Mutational analysis of a minibinder directed at a Bacteroidota ferritin

Target, ferritin from Bacteroidota: MLKKSVEDLLNRQIEREGYSSILYLSMASWAETRGYAGVAEWLYAQAEEEKMHMLKIIRYINKKSGKAIIPSFDRPPAEFEGLKIMFDQVLEHEQYITGSINEIVAETEKEKDYSTNNWLQWFVSEQVEEESSVQAIIDKLDLVGDHNLYMFDRDIMSMRTEKGGE

Starting minibinder: MTISELLARDRRELARLKALLERLTREGADPRVIRRTIQQAYAVLARIERRRKLRAALRALNGGDADV

Backbone model:
């Protein structure tokens, strides 16, 4: 049984995770047109993971006898100014998602919804790994510089780990 | 040697590798040499990351401000 305030925030999170998926899909498509095949594959994989996050929320709301509402999504940007700037945008977006999840956690504490609080801990941990993975990519982009981006592109798929840290 | 001192060495090594990478790139060096230099720098970045995490964990155990 979900309190309305918690159910509303979970439904908002459906939109947040779904938008993340189509944002990363747009970025992947852009990377492909620039010849960054490795970056494109990394982002396609991220788009699928964000879709999985959205589905986890939908299924949870249904399991708790709430009403999951699948929203429309805004069109993400189709153009990006470069790989480094794009990954800065990925980090900012992941930090925004972390903030959204933390708002739900706080609301579950306020409403004493401990089962939802416990269930959300998976997302809390996932965001720590997501931000860490993106920061590691940014650090490597800073290192290789603008003239070695295709060597970075060659290596990026090996940077995906089960834990996101090294 | 303390973890802070090891991190200082790591950062100097990373700066040296970055400077080397920039020179090799400018000179149009063999792509295999450039790639090997990049891989060496990635390894130093990973070591820095591990050591920062270790130092943070040890400081949490030791009351916060002493270098370990």

All structures and changes in binding described here were computed predictions, not measurements.

1. The double mutant Lys18Arg/Glu49Val ranked worse than the starting design, which remained the parent sequence. In binder helix 1, Lys18 had hydrogen-bonded to the backbone of target Asp142 and rested against target Leu143, whereas arginine kept only the leucine contact. In helix 2, Val49 lost the glutamate's marginal contact with target Ser132. The missing hydrogen bond was a plausible cause, although the two mutations were not separated.

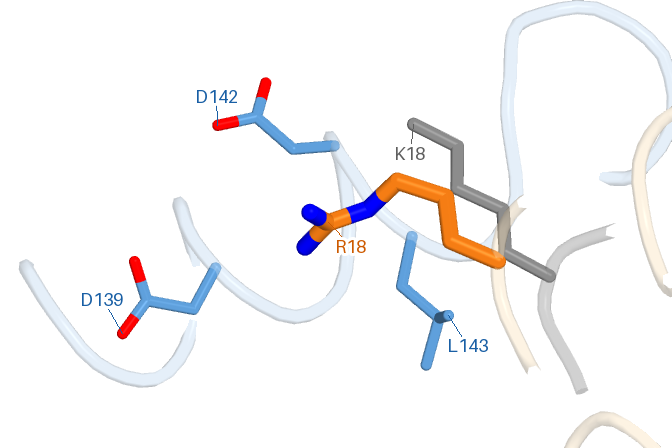
Lys18Arg beside target Asp139, Asp142 and Leu143, with the old side chain in gray, the new one in orange and target residues in blue. These views use one predicted model apiece and draw its polar contacts as dashes; a bond that most other predictions lack is treated as absent in the text.

2. Ala41Gly came out far ahead in the prediction and was adopted into the parent sequence. The alanine, in helix 2, had lain against target Leu143, which glycine only grazed, and binder Lys18 also lost its contact with that leucine. These losses did not explain so large a gain. Removing the methyl group may have let the helix settle more comfortably over Leu143.

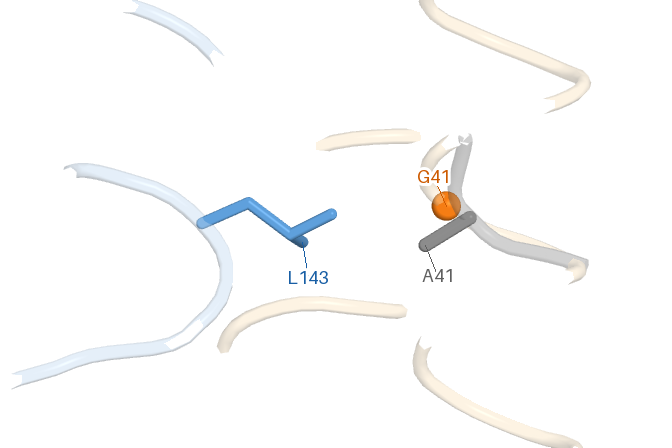
Ala41Gly beside target Leu143.

3. Leu14Val left the ranking essentially unchanged and was not retained. Both side chains at this helix 1 position only brushed target Leu143, which may explain why the shorter one sufficed. Nearby contacts shifted without net benefit: for example, binder Glu49 gained a hydrogen bond to target Ser132, while binder Leu21 lost contact with target Val144.

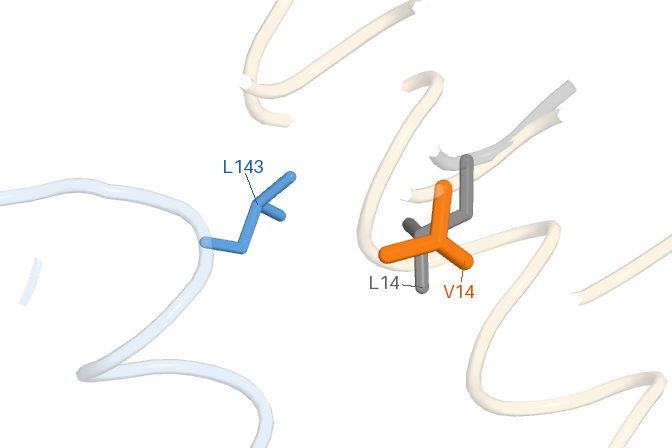
Leu14Val near target Leu143.

4. Ile38Met and Leu45Ile, both in helix 2, were together predicted to be tolerated, without an advantage that would displace the parent sequence. Met38 kept the isoleucine's contacts with target Val144 and Met151 but exchanged Asn148 for Phe152. Ile45 added target Ala136 to the existing contacts with Asp139, Lys140 and Leu143. Elsewhere, binder Lys18 met target Leu143, binder Tyr42 reached target Met159, and binder Arg52 formed a salt bridge with target Asp139. Additional contacts thus did not guarantee a better ranking.

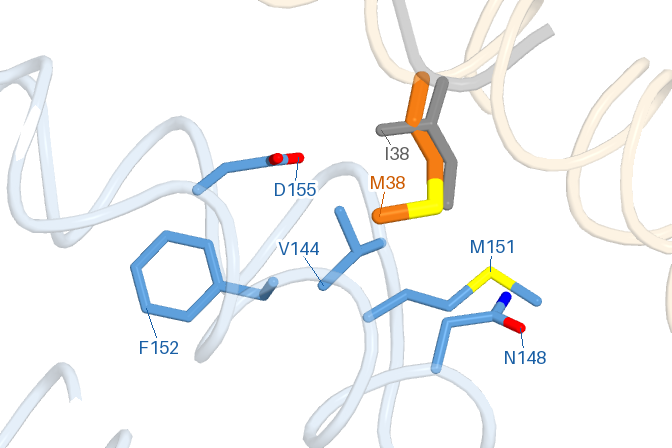
Ile38Met among target Val144, Asn148, Met151, Phe152 and Asp155.

5. The combination of Lys18Asn, Ile38Gly, Leu45Asn and Arg52Met was predicted to be severely damaging and was discarded. In the parent sequence, Lys18 formed a salt bridge with target Asp142, Ile38 and Leu45 covered the target surface around Leu143, Val144 and Met151, and Arg52 only skimmed target Asp139. The mutant could not be placed reliably, so its contacts were unknown. Losing two large hydrophobic side chains along with the salt bridge probably removed much of what positioned the binder.

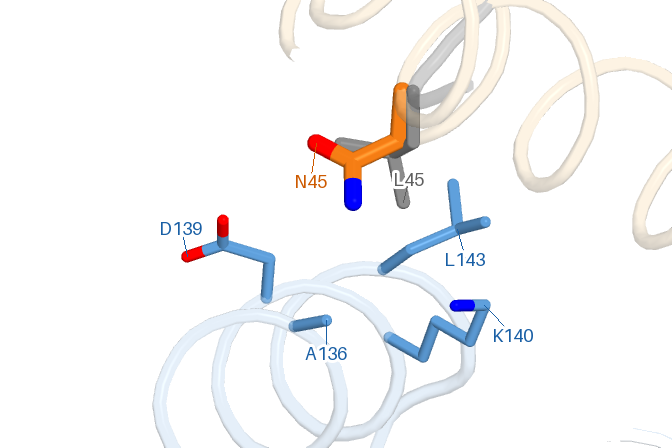
Leu45Asn, with the mutant laid onto the parent pose, near target Ala136, Asp139, Lys140 and Leu143.

6. Leu24Ala ranked level with the parent sequence and was not carried forward. Neither residue at this helix 1 position made a persistent contact with the target, consistent with a site outside the interface.

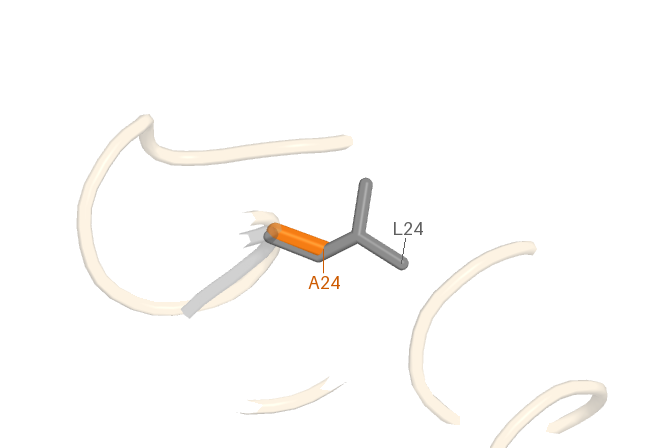
Leu24Ala, with no target residue close enough to be drawn.

7. With Leu21Arg, Arg35Tyr, Ile38Leu and Glu49Leu, the modelled interface deteriorated sharply, and the parent sequence stood. The binder adopted a different pose. Arg21 hydrogen-bonded to the backbone of target Leu143, replacing the leucine's contact with Val144. Tyr35 had no stable partner, whereas arginine had formed a salt bridge with target Asp155. Position 38 left target Val144, Asn148 and Met151 for Leu143, and position 49 moved from the edge of target Ser132 to Met159. A new charge at a hydrophobic site and the lost salt bridge may both have contributed.

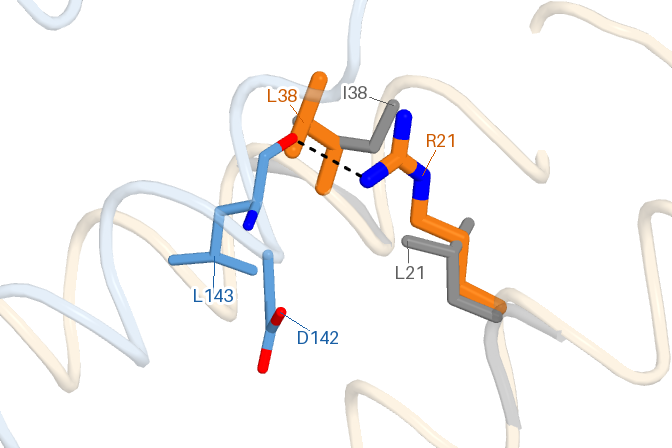
Ile38Leu and Leu21Arg near target Asp142 and Leu143, with the parent binder laid onto the new pose.

8. The mutant carrying Leu21Met, Arg35Glu, Ile38Ser and Gln39Arg fell far behind in the prediction and was set aside. No dependable binding geometry emerged, leaving only the former contacts as a guide. Binder Leu21 and Ile38 had both leaned on target Val144, while binder Arg35 had paired with target Asp155, which Gln39 of the binder lightly touched. Glutamate at position 35 might repel that aspartate, and a small, polar serine would be a poor substitute for isoleucine on a largely hydrophobic patch.

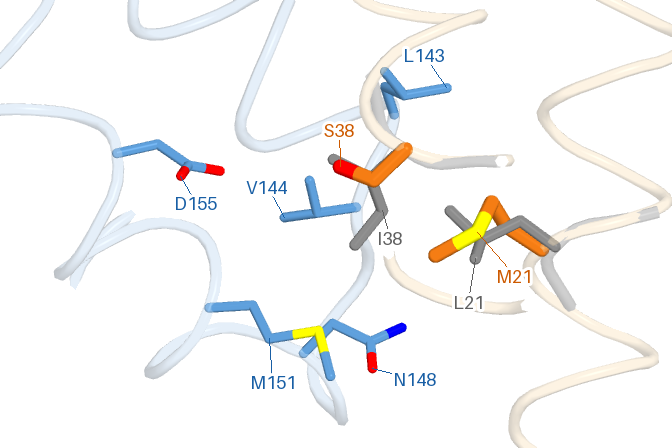
Ile38Ser and Leu21Met, with the mutant laid onto the parent pose, near target Leu143, Val144, Asn148, Met151 and Asp155.

9. Lys18Met, Arg35Met, Tyr42Gln and Leu45Tyr were jointly expected to hurt binding greatly, and none was kept. The prediction again settled on no trustworthy pose. The methionines removed the charges that had paired with target Asp142 and Asp155. Tyr42, in binder helix 2, had spanned target Lys140, Leu143 and Val144 and hydrogen-bonded to Asp155, a dual role that glutamine was unlikely to fill. Tyrosine at position 45 may also have been too bulky for the leucine's place against target Asp139, Lys140 and Leu143.

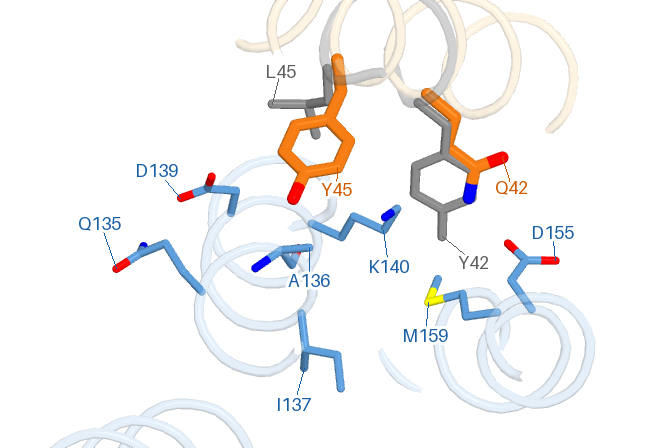
Tyr42Gln and Leu45Tyr, with the mutant laid onto the parent pose, near target residues including Ala136, Asp139, Lys140 and Asp155.

10. Leu14Ile, Leu21Ile, Pro31Met and Tyr42Ala together ranked far worse, leaving the parent sequence in place. Ala42 retained only faint contact with target Lys140 and Leu143, and target Asp155 lost both the tyrosine's hydrogen bond and its salt bridge with binder Arg35. Ile14 made no steady contact, position 21 shifted from target Val144 to Leu143, and Met31 engaged target Met151 more fully than proline had. New polar contacts from binder Glu49 and Arg52 did not compensate. Removal of the aromatic ring was the likeliest cause, though it was not tested alone.

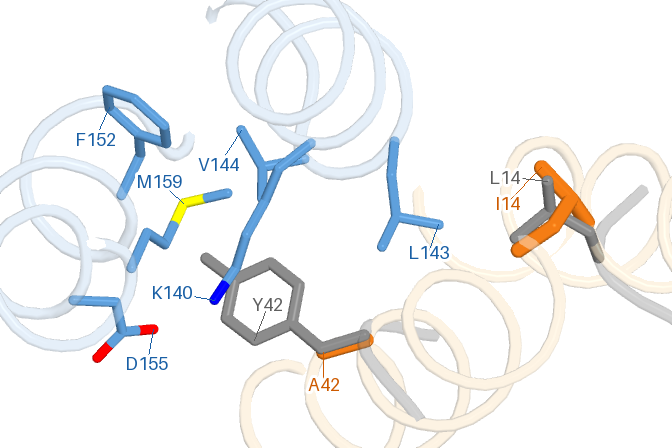
Tyr42Ala and Leu14Ile with target Lys140, Leu143, Val144, Phe152, Asp155 and Met159.

11. Leu45Ile with Glu49Lys improved the modelled interface, and both mutations entered the parent sequence. Where Glu49 had only grazed target Ser132, lysine lay against it and formed a salt bridge with target Glu129. Ile45 added contact with target Ala136, and binder Lys18, Tyr42 and Arg52 made the same gains as in mutant 4. Since that mutant also carried Leu45Ile without benefit, the comparison suggested that a positive charge near target Glu129 mattered, although Glu49Lys was never examined alone.

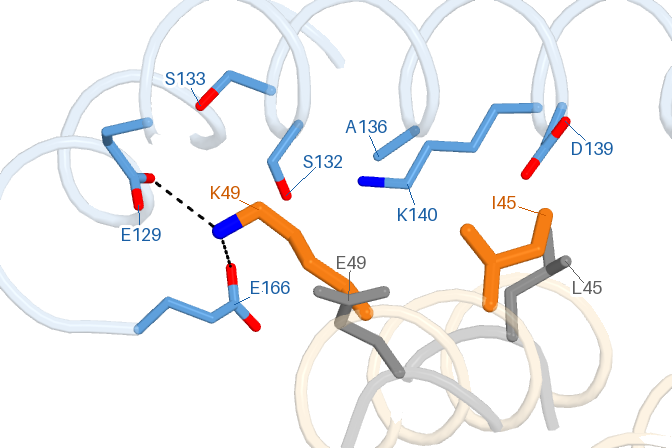
Leu45Ile and Glu49Lys with target residues including Glu129, Ser132, Ala136, Asp139 and Lys140.

12. On its own, Ile38Met made no appreciable difference to the ranking and was not adopted. Methionine preserved the contacts with target Val144, Asn148 and Met151 and extended to Phe152. The patch appeared to accept a branched or a flexible hydrophobic side chain about equally.

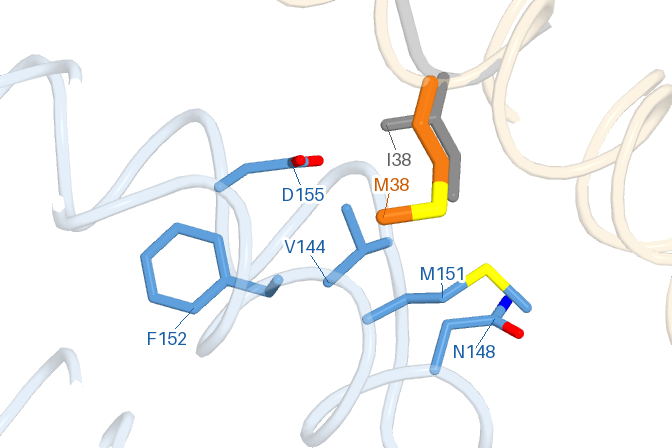
Ile38Met against target Val144, Asn148, Met151, Phe152 and Asp155.

13. The set Leu14Val, Leu21Ile, Ile38Met and Ala46Asp was predicted to be advantageous, and this mutant became the parent sequence. In helix 2, Ala46 had lacked a steady partner, whereas aspartate formed a salt bridge with target Lys140 despite lying near the like-charged Glu162. Ile21 contacted target Val144 as well as Leu143, Met38 again reached target Phe152, and Val14 remained peripheral. Binder Tyr42 and Lys49 gained contacts with target Phe152 and Ser133, respectively, while binder Arg52 lost its salt bridge. Leu14Val and Ile38Met had each been neutral alone, so Ala46Asp and Leu21Ile were the more plausible contributors, but their effects could not be separated.

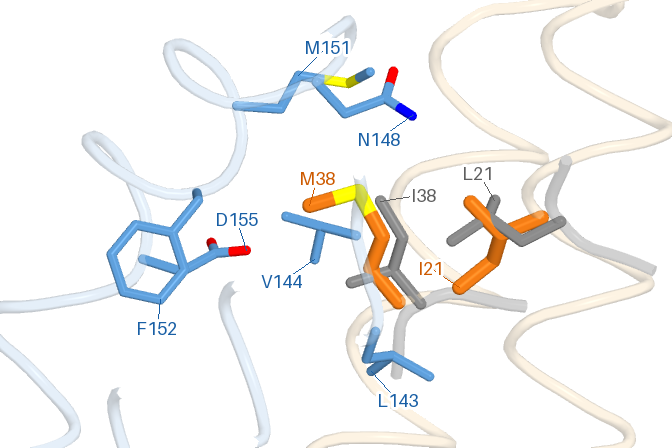
Ile38Met and Leu21Ile with target Leu143, Val144, Asn148, Met151, Phe152 and Asp155.

14. Two charge reversals, Lys18Glu and Asp46Lys, came out behind in the prediction and were dropped. Glu18 still touched target Leu143 but lost the salt bridge to Asp142. Lys46 lost the bridge to target Lys140 and only brushed Glu166. Each new residue bore the same charge as the former partner, which probably outweighed the restored pairing of binder Arg52 with target Asp139.

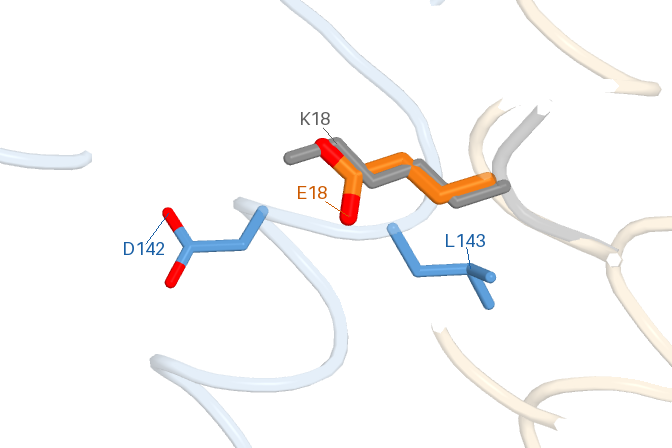
Lys18Glu beside target Asp142 and Leu143.

15. Leu17Phe was expected neither to help nor to hurt, and the parent sequence was kept. From this helix 1 position, the larger ring made only the same glancing contact with target Leu143 as leucine had.

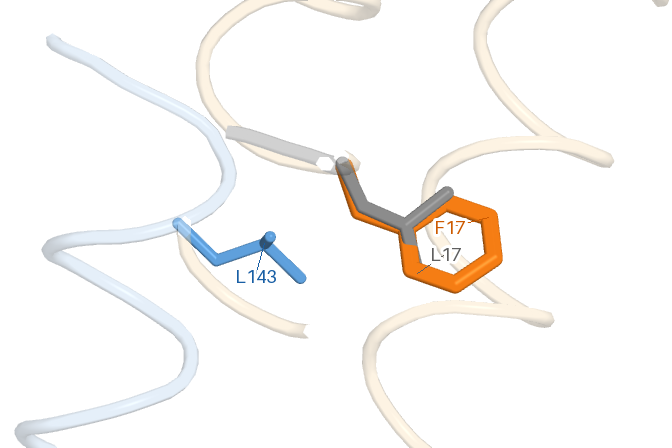
Leu17Phe near target Leu143.

16. Arg52Lys was predicted to be tolerated but brought no gain and was not taken up. The arginine, in helix 2, had lightly touched target Gln135 and Asp139, whereas lysine made no lasting contact. Those peripheral interactions apparently contributed little.

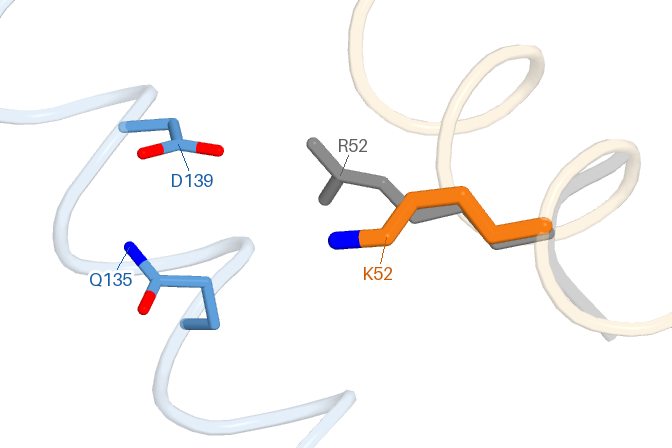
Arg52Lys near target Gln135 and Asp139.

17. Leu17Val with Arg52Ala ranked about the same as the parent sequence, which was retained. Val17 sat more closely against target Leu143, Ala52 had no steady partner, and binder Lys49 exchanged its packing against target Ser133 for a hydrogen bond. The result again suggested a minor role for positions 17 and 52.

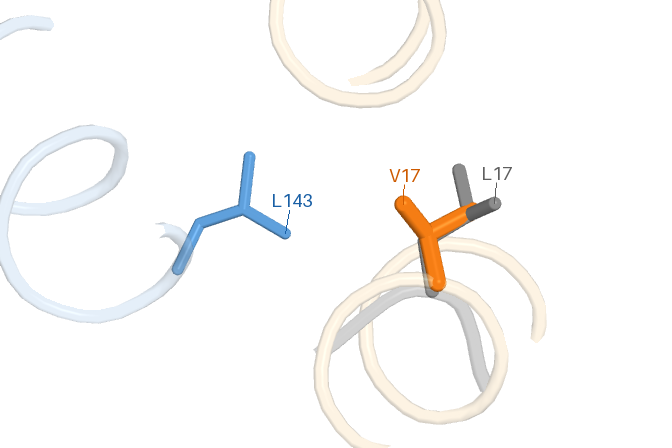
Leu17Val beside target Leu143.

The best design overall was mutant 13, which had a confidently predicted interface and ranked far better than the starting design. It carried Leu14Val, Leu21Ile, Ile38Met, Ala41Gly, Leu45Ile, Ala46Asp and Glu49Lys.

Final sequence: MTISELLARDRREVARLKALIERLTREGADPRVIRRTMQQGYAVIDRIKRRRKLRAALRALNGGDADV

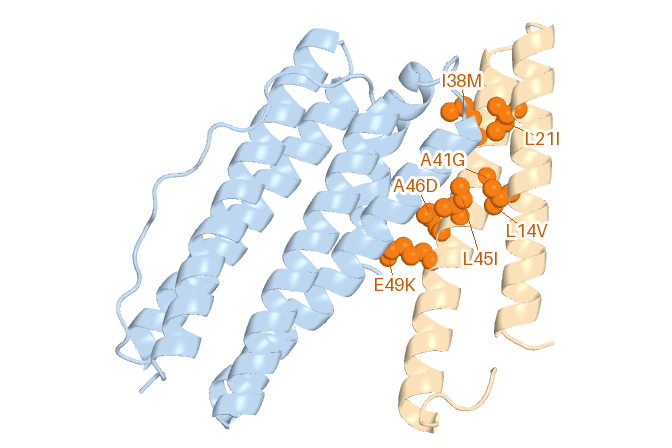
The final complex, with the target in pale blue, the binder in pale orange and side chains that differ from the start as orange spheres.

Overall, the predictions favored a binder that covered the hydrophobic target patch of Leu143, Val144, Met151, Phe152 and Met159, chiefly with helix 2. On the binder, this meant tyrosine at position 42, combining broad packing with a hydrogen bond to target Asp155, isoleucine or methionine at 38, and leucine or isoleucine at 21 and 45. Glycine was strongly preferred to alanine at 41, opposite target Leu143, and provided the only gain traced to a single mutation. Binder Thr25 contacted target His147 and Asn148, and binder Ile34 contacted target Met151, but neither was varied.

Around this core, the predictions favored complementary charges: binder Lys18, Arg35, Asp46 and Lys49 faced target Asp142, Asp155, Lys140 and Glu129, respectively. Binder positions 14, 17, 24 and 52 accepted substitutions with little effect. The evidence on what to avoid came from combined mutations and was therefore less specific. It argued against removing or reversing the paired charges, replacing Lys18 even with arginine, introducing a charge at 21, shrinking Tyr42, or placing small or polar side chains at 38 and 45.